# Fitting a minibinder to holo-[acyl-carrier-protein] synthase

The surface covered by this helical minibinder is a patch of helices and loops on holo-[acyl-carrier-protein] synthase, where charged side chains lie among aromatic and aliphatic ones. Every structure and binding effect described here is computed, and none has been measured.

The target sequence: MNPDFCTGAGNLDLRVGTDIQSVAEVEDALREHRAGYLGRIFTDHEVDCAGGADASATVLAPGLARRFAAKEATLKVLRPTELVPRWRDIEVVRHAGGWVGLALTGAAEELAQAQQLKTFSLSISHSAGFAVATVVATRLMEIGPT

The starting binder: NNLSPKGEKEREKLIKKFEKLAKELEEAIKKREKKKVRKLIKQLKKVKKAMLKYDPEYSDEIYFYILEIKALHFDLV

This is the structural model for those sequences.
């Protein structure tokens, strides 16, 4: 890796967040707190991608664990203090072709804009009962007004 | 909720327990006492589980309180 590549863009900076989520813990949350867990944390799109609102906890848990890990990883990039995003403000969006990205709204979008965090990239995976997510965002330091 | 008088008393005991633990947790967070934070979160999880029987909606609120704490103070948990 060329170190100059990492700093060669002048005011370009990178933030990285990672999170690991137990699928079993998500399954337990679905069994104990289903309506609140689905409705307060996930968007309808995210639930549909994981198997649908009527699917069993076992069917939903792997996909929701990946999405929850993505939200947690995104929070580590956003570093909220006073303004706290709703979980639904950080949406994992599945594109045609099968890859995923992030859509930020509400307080999550406000935090990103206030810190000049741009281009959010997401990768998620699941193995051996755990979901992992990595989020990378670029941060452009302002040179001055136009 | 359709709680009996006995069930309502148990619900109130759990609410008071939650409020006490939450206050202690916030103080432990300010002091950055990692071991105490982890212990209090374990106790909050027990209150959350016990509350399911008496007030599932309040149990949800305890659950989401724990989730927010863990997300915002991940370095202490």
């Amino acid at each position: 890796m060329n170190p100059d590549f990492c700093t060669g863009a002048g005011n370009l900076d990178l933030r990285v967040g990672t999170d690991i989520q137990s699928v079993a813990e998500v399954e337990d949350a679905l069994r104990e707190h289903r309506a609140g867990y689905l409705g307060r944390i996930f968007t309808d799109h995210e639930v549909d991608c994981a198997g649908g609102a009527d699917a069993s906890a076992t069917v939903l848990a792997p996909g929701l664990a990946r999405r929850f890990a993505a939200k947690e990883a995104t929070l580590k990039v956003l570093r909220p203090t006073e303004l706290v995003p709703r979980w639904r403000d950080i949406e994992v969006v599945r594109h045609a072709g099968g890859w995923v990205g992030l859509a930020l709204t509400g307080a999550a979008e406000e935090l990103a804009q206030a810190q000049q965090l741009k281009t959010f990239s997401l990768s998620i995976s699941h193995s051996a009962g755990f979901a992992v997510a990595t989020v990378v965002a670029t941060r452009l330091m302002e040179i001055g007004p136009t | 909720n359709n709680l009996s008088p006995k069930g309502e008393k148990e619900r109130e005991k759990l609410i008071k327990k939650f409020e006490k633990l939450a206050k202690e947790l916030e103080e432990a967070i300010k002091k950055r006492e990692k071991k105490k934070v982890r212990k209090l979160i374990k106790q909050l999880k027990k209150v959350k589980k016990a509350m399911l029987k008496y007030d599932p909606e309040y149990s949800d609120e305890i659950y989401f309180y724990i989730l927010e704490i863990k997300a915002l103070h991940f370095d202490l948990v």

Each mutant is built on the best design so far, called the reference, and compared with it. Its mutations carry forward only if it does better.

## The edge around the target's Glu32 and His33

Lys49, on the binder's second helix, forms a salt bridge with the target's Glu32. Does arginine in place of Lys49 make a weaker or stronger partner? Neither, by prediction. Arg49 has no lasting contact, while binder Leu67 gains one with target Trp87. The original bridge seems dispensable.

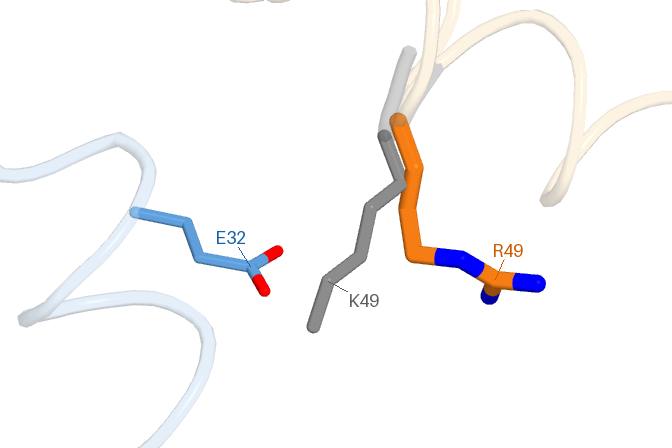
Arginine (orange) in place of Lys49 (gray), with the target's Glu32 in blue. Throughout, dashed lines are the polar contacts of just the one model drawn; some don't hold up in repeat predictions, and the text doesn't count them.

Phe64, on the binder's third helix, rests against the target's Gly36, Tyr37, Arg40 and Ile41. How does glutamate in place of Phe64 compare with the reference? It probably underperforms. Glu64 keeps only Arg40, and the binder shifts, forming salt bridges elsewhere but losing the one from its Glu61 to Arg40. A small charged group likely cannot cover the surface that the ring did.

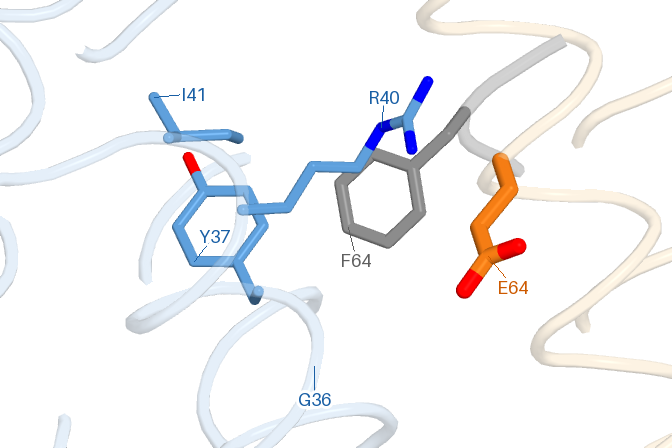
Glutamate in place of Phe64, with the target's Gly36, Tyr37, Arg40 and Ile41.

The binder's Asp60 lies against the target's His33 and hydrogen bonds to it. Is leucine in place of Asp60 likely to hurt the interaction? No, it is predicted to help, and this mutant becomes the reference. Leu60 gives up the hydrogen bond but covers both His33 and Gly36. Binder Tyr63 and Phe64 shed some contacts, while Leu67, Ala71 and Leu72 reach the target's Trp87, Val84 and Thr81, respectively. Leucine may suit this spot because it is easier to bury than a charge.

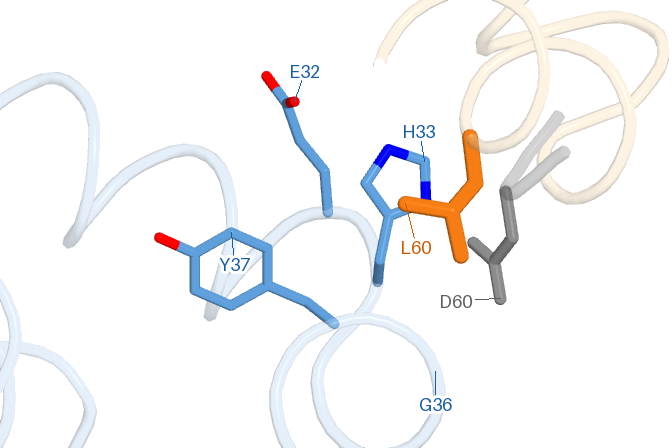
Leucine in place of Asp60, with the target's Glu32, His33, Gly36 and Tyr37.

Binder Lys48 pairs with target Glu32, binder Glu68 touches target Val84, and binder Leu72 lies along the target loop from Pro80 to Val84. With leucine in place of Lys48, tryptophan in place of Glu68 and valine in place of Leu72, does binding go up, go down or stay flat? Far down, in the prediction. The binder can no longer be placed reliably, so there are no contacts to show which mutation is responsible.

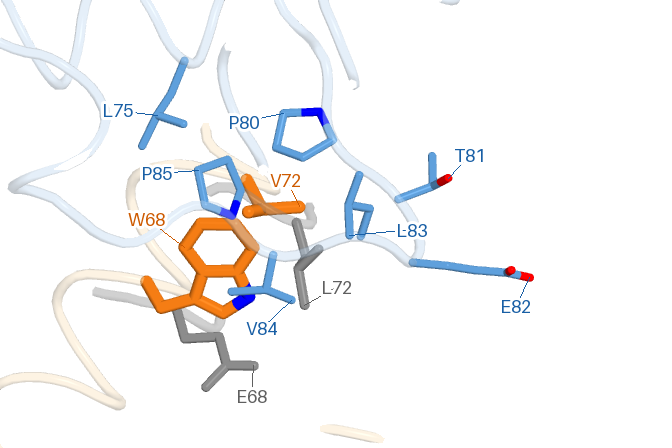
Valine in place of Leu72 and tryptophan in place of Glu68, with the target's Leu75 and its loop from Pro80 to Pro85.

The binder's Pro56 grazes target His33, its Leu60 covers His33 and Gly36, and its Glu68 meets Val84. Do histidine in place of Pro56, glutamine in place of Leu60 and isoleucine in place of Glu68 impair binding? Yes, predicted binding suffers. Gln60 keeps His33 but loses Gly36, and His56 and Ile68 only skim the target. Binder Tyr63 and Phe64 recover their starting contacts, which suggests that the leucine's benefit is undone, though the other mutations may contribute.

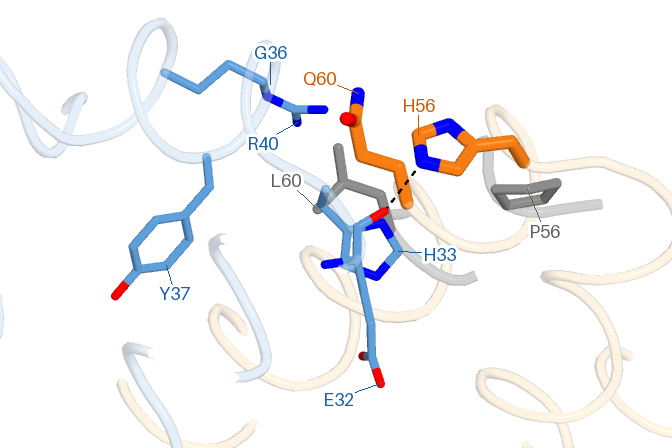
Glutamine in place of Leu60 and histidine in place of Pro56, near the target's Glu32, His33 and Gly36.

The target's Glu32 forms a salt bridge with binder Lys48 and leans on binder Leu52. Is leucine in place of Lys48, with threonine in place of Leu52, an improvement? No, it is a predicted step backward. Leu48 finds no stable partner, and Thr52 only brushes Glu32 and His33. Leaving Glu32 without its positive partner is a plausible cause.

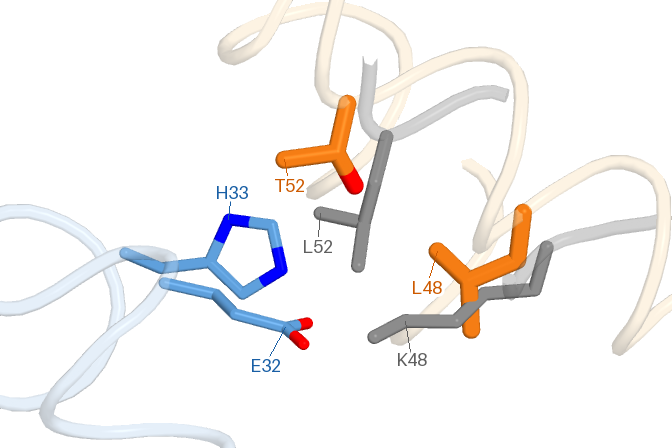
Threonine in place of Leu52 and leucine in place of Lys48, with the target's Glu32 and His33.

## The middle of the binder's third helix and its neighbours

In the reference carrying Leu60, binder Phe64 contacts the target's Arg40 and Ile41. Does glutamate in place of Phe64 make a weaker or stronger partner in this setting? Weaker, the prediction suggests. Glu64 forms a salt bridge with Arg40, but binder Glu61 loses its own, and the Ile41 contact disappears. The mutant apparently swaps one bridge for another while giving up nonpolar packing.

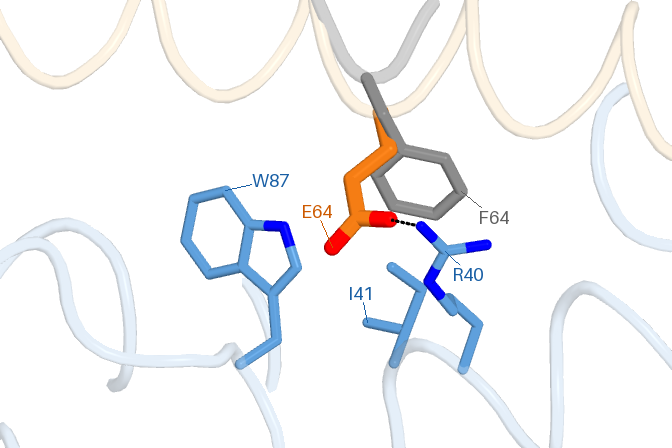
Glutamate in place of Phe64, with the target's Arg40, Ile41 and Trp87.

Binder Pro56 sits at the fringe of target His33, and binder Ala71 touches target Val84. How do serine in place of Pro56 and tyrosine in place of Ala71 fare against the reference? They probably fall far short. Ser56 still skims His33. Tyr71 reaches target Leu75, but binder Glu68 loses Val84 and binder Leu72 loses Thr81 and Glu82. The rigid ring may push the helix off that target loop, although it is not tested alone.

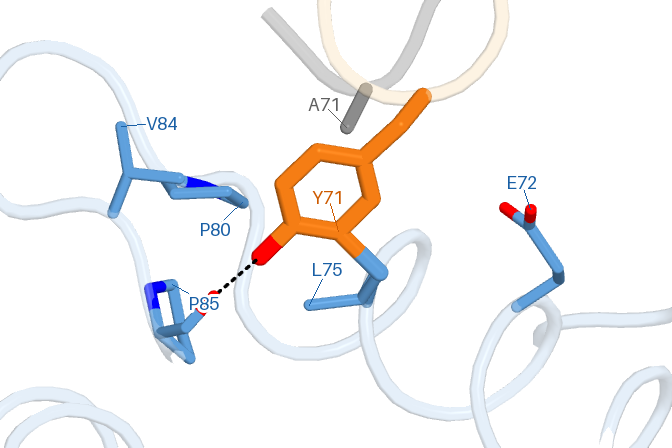
Tyrosine in place of Ala71, near the target's Leu75, Pro80 and Val84.

The binder's Leu67 nestles against the target's Phe68 and Trp87. Is proline in place of Leu67 likely to hurt? Yes, the predicted damage is severe, and no dependable binding arrangement emerges. Proline lacks the backbone hydrogen bond donor that a helix needs, so it probably distorts the third helix as well as removing leucine's packing.

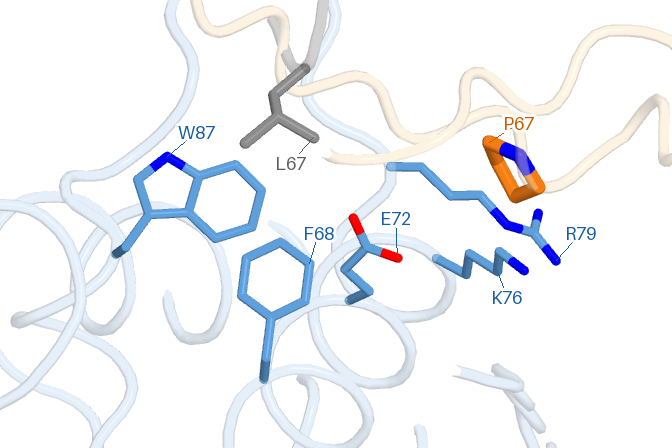
Proline in place of Leu67, laid onto the earlier design's pose, near the target's Phe68 and Trp87.

Binder Phe64 lies against target Arg40 and Ile41. Is binding up, down or flat with lysine in place of Phe64? Sharply down, as computed, with no trustworthy placement of the binder. Lysine may be repelled by Arg40, but since glutamate also does poorly, losing the ring is likely the shared problem.

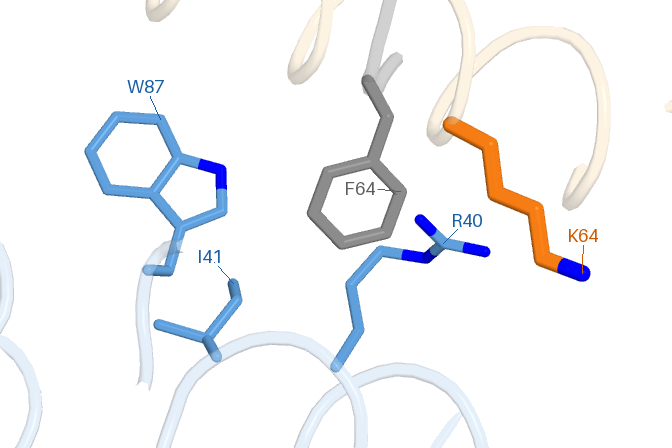
Lysine in place of Phe64, with the target's Arg40, Ile41 and Trp87.

The binder's Tyr63 rests on the target's Tyr37. Does arginine in place of Tyr63 impair binding? No, predicted binding is about the same. Arg63 keeps Tyr37, adds target Ala29 and bridges to target Glu32, while binder Lys48 loses its bridge there. The gain and loss may simply cancel.

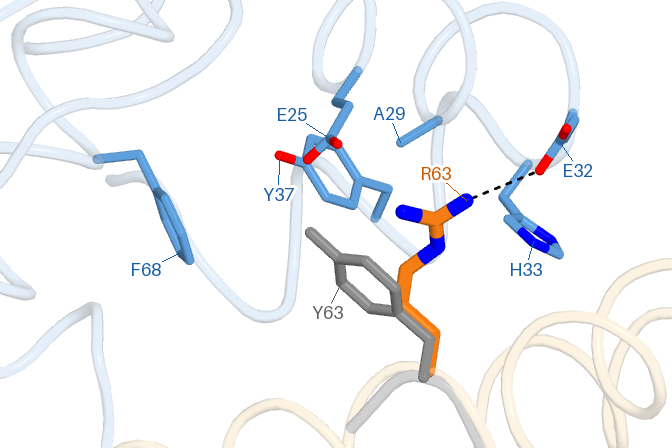
Arginine in place of Tyr63, near the target's Ala29, Glu32 and Tyr37.

Binder Leu52 leans on target Glu32. Is asparagine in place of Leu52 an improvement? No, it is predicted to be on par. Asn52 makes only glancing contact with Glu32 and His33, much as threonine did. That hints that the earlier paired mutant suffered mainly from losing Lys48.

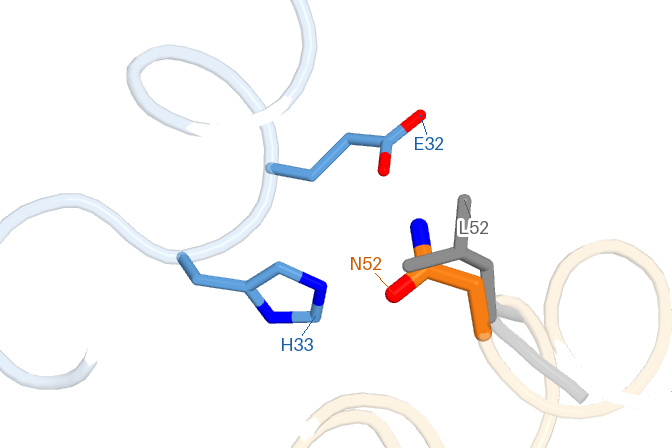
Asparagine in place of Leu52, with the target's Glu32 and His33.

Binder Leu67 touches the target's Phe68 and Trp87, and binder Glu68 touches its Val84. Do methionine in place of Leu67 and isoleucine in place of Glu68 make a weaker or stronger partner? Weaker, by prediction. Met67 holds Phe68 but loses Trp87, and Ile68 has no persistent contact. Being nonpolar seems insufficient without a matching shape, though either mutation could be responsible.

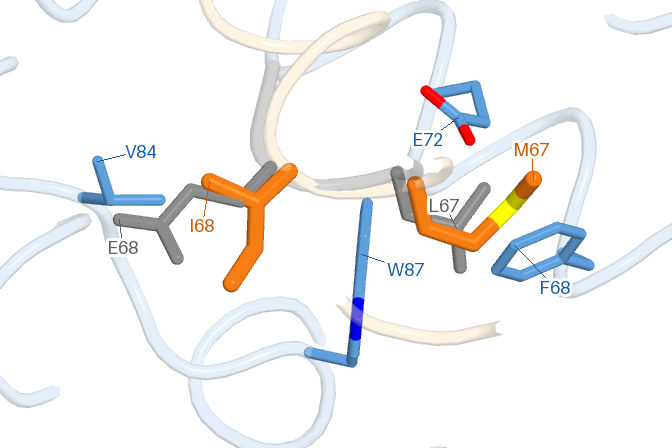
Methionine in place of Leu67 and isoleucine in place of Glu68, near the target's Phe68, Val84 and Trp87.

## Across the target from Tyr37 to Trp87

Binder Lys45 has no regular partner on the target, and binder Ala71 touches Val84. How do leucine in place of Lys45 and arginine in place of Ala71 compare with the reference? They probably outperform it, and both carry forward.

Leu45 also lacks a partner, but Arg71 forms a salt bridge with the target's Glu72, lies against its Leu75 and Trp87, and hydrogen bonds to the backbone of its Pro85. Binder Tyr63 gains a hydrogen bond to target Glu25, while binder Leu67, Glu68 and Leu72 lose some packing. Arginine is not tested alone, but it is the likelier contributor: its flexible stem can follow a nonpolar surface while its tip reaches polar groups.

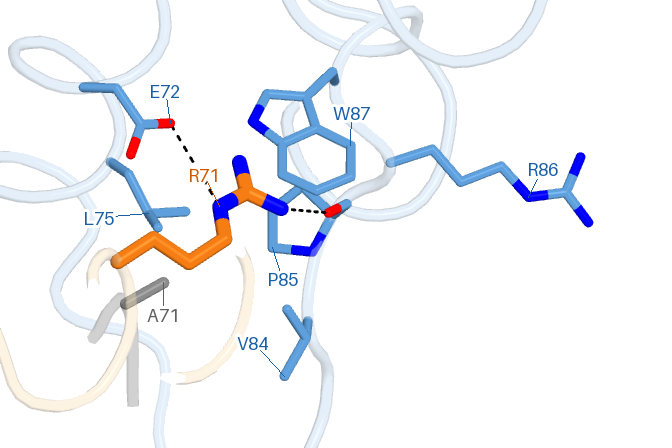
Arginine in place of Ala71, near the target's Glu72, Leu75, Pro85 and Trp87.

Binder Tyr63 now contacts the target's Glu25, Ala29 and Tyr37, and binder Phe74 rests on its Lys76. Are leucine in place of Tyr63 and tyrosine in place of Phe74 likely to hurt? No, the interaction is expected to stay about the same, and neither is kept. Leu63 retains only Tyr37, and Tyr74 stays on Lys76. The hydrogen bond to Glu25 appears to be worth little.

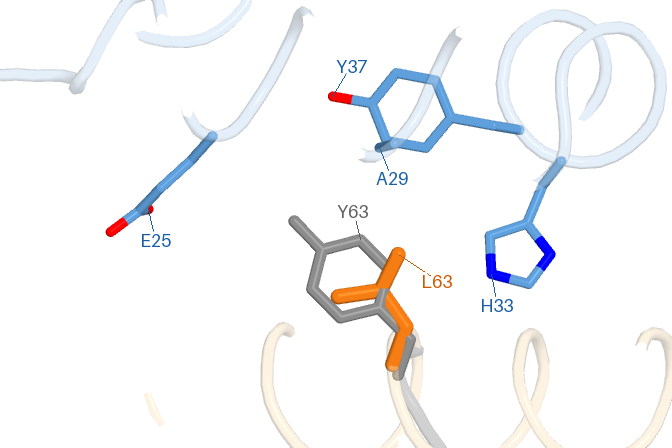
Leucine in place of Tyr63, with the target's Glu25, Ala29, His33 and Tyr37.

Binder Tyr63 has those same contacts, its neighbour Phe64 meets target Arg40, Ile41 and Trp87, and the binder's terminal Val77 has no settled contact. With leucine in place of Tyr63, tryptophan in place of Phe64 and threonine in place of Val77, is binding up, down or flat? Up, as modelled, and this mutant becomes the reference.

Trp64 lies against Arg40 and hydrogen bonds to the backbone of target Gly36. Leu63 fits against target Ala29, His33 and Tyr37, while Thr77 just reaches target Glu72. The binder shifts, bringing its Leu45, Lys49 and Ser59 to the target's Glu25, Asp28 and His33, respectively, and losing contacts that include its Glu61 bridge to Arg40. Tryptophan may help by keeping a ring and adding a hydrogen bond donor, but the gain belongs to the combination.

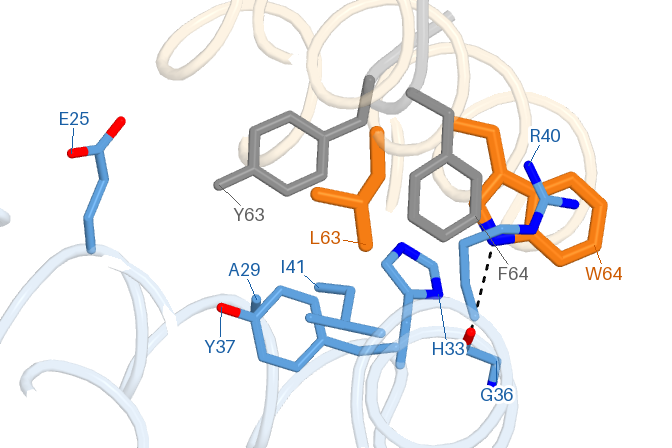
Tryptophan in place of Phe64 and leucine in place of Tyr63, near the target's Ala29, His33, Gly36, Tyr37 and Arg40.

Binder Leu67 now touches target Tyr37, Ile41 and Phe68. Binder Lys70 bridges to target Glu25 and lies across Phe68 and Trp87, while binder Arg71 rests on Val84 and Trp87 and hydrogen bonds to the target backbone at Val84 and Pro85. Do threonine in place of Leu67, asparagine in place of Lys70 and valine in place of Arg71 impair binding? Yes, predicted binding falls steeply. The binder moves, leaving Thr67 on Trp87, Val71 on target Leu75 and Trp87, and Asn70 without a lasting partner. These shorter side chains probably cannot supply the same mix of packing and polar bonds.

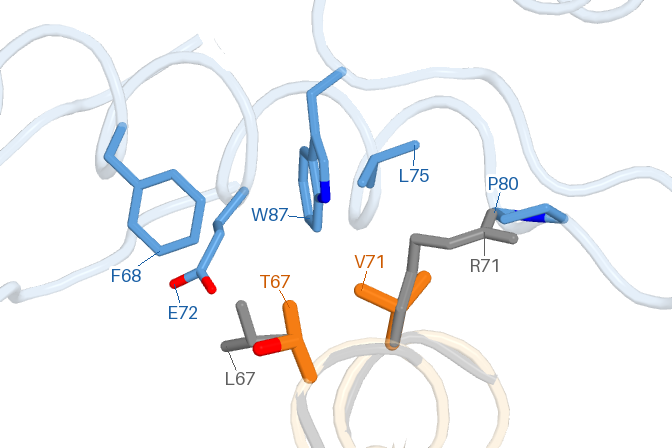
Valine in place of Arg71 and threonine in place of Leu67, with the old binder laid onto the new pose, near the target's Phe68, Leu75 and Trp87.

Phe74, in the binder's tail, contacts the target's Leu75, Lys76, Arg79 and Pro80. Is serine in place of Phe74 an improvement? No, it is computed to be on par, so the reference stands. Ser74 keeps only Leu75, and binder Trp64 loses its hydrogen bond to target Gly36. The contacts do not explain why these losses cost so little.

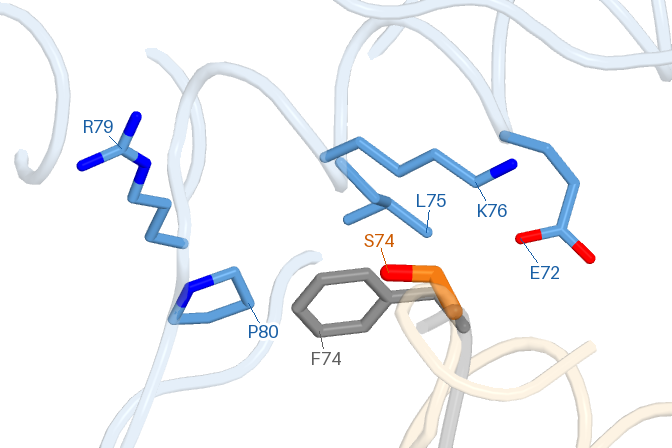
Serine in place of Phe74, near the target's Leu75, Lys76, Arg79 and Pro80.

## The interface as a whole

The best design carries Leu45, Leu60, Leu63, Trp64, Arg71 and Thr77. It is predicted to be far better than the starting binder, and its interface is modelled with confidence.

Its sequence: NNLSPKGEKEREKLIKKFEKLAKELEEAIKKREKKKVRKLIKQLLKVKKAMLKYDPEYSLEILWYILEIKRLHFDLT

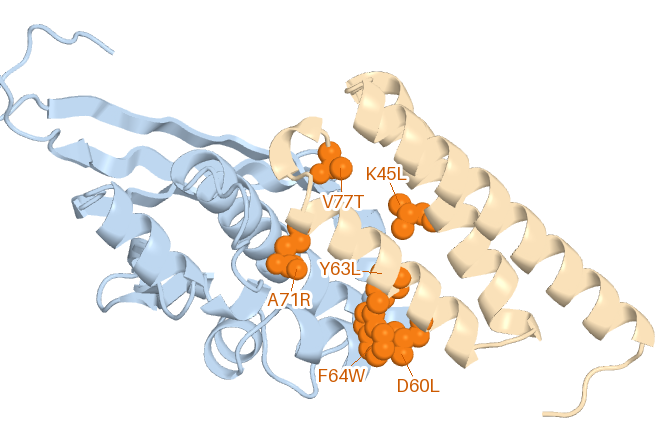
The final complex, with the target in pale blue, the binder in pale orange and the side chains that differ from the start as orange spheres.

The predictions favor an interface carried by the binder's third helix. They prefer leucine at position 60 against the target's His33, the only gain traced to a single mutation, along with an aromatic ring at 64 against its Arg40 and leucine at 67 beside its Phe68. Long, positive side chains at 70 and 71 also look favorable, lying across target Trp87 and reaching acidic or backbone groups, though that evidence comes from combined mutations. The target's Glu32 seems to want a positive partner, such as binder Lys48.

Binder positions 49, 52, 63 and 74 appear more forgiving. The predictions argue against a charge at 64 or proline at 67 and, less directly, against tyrosine at 71 or shortening 67, 70 and 71 together.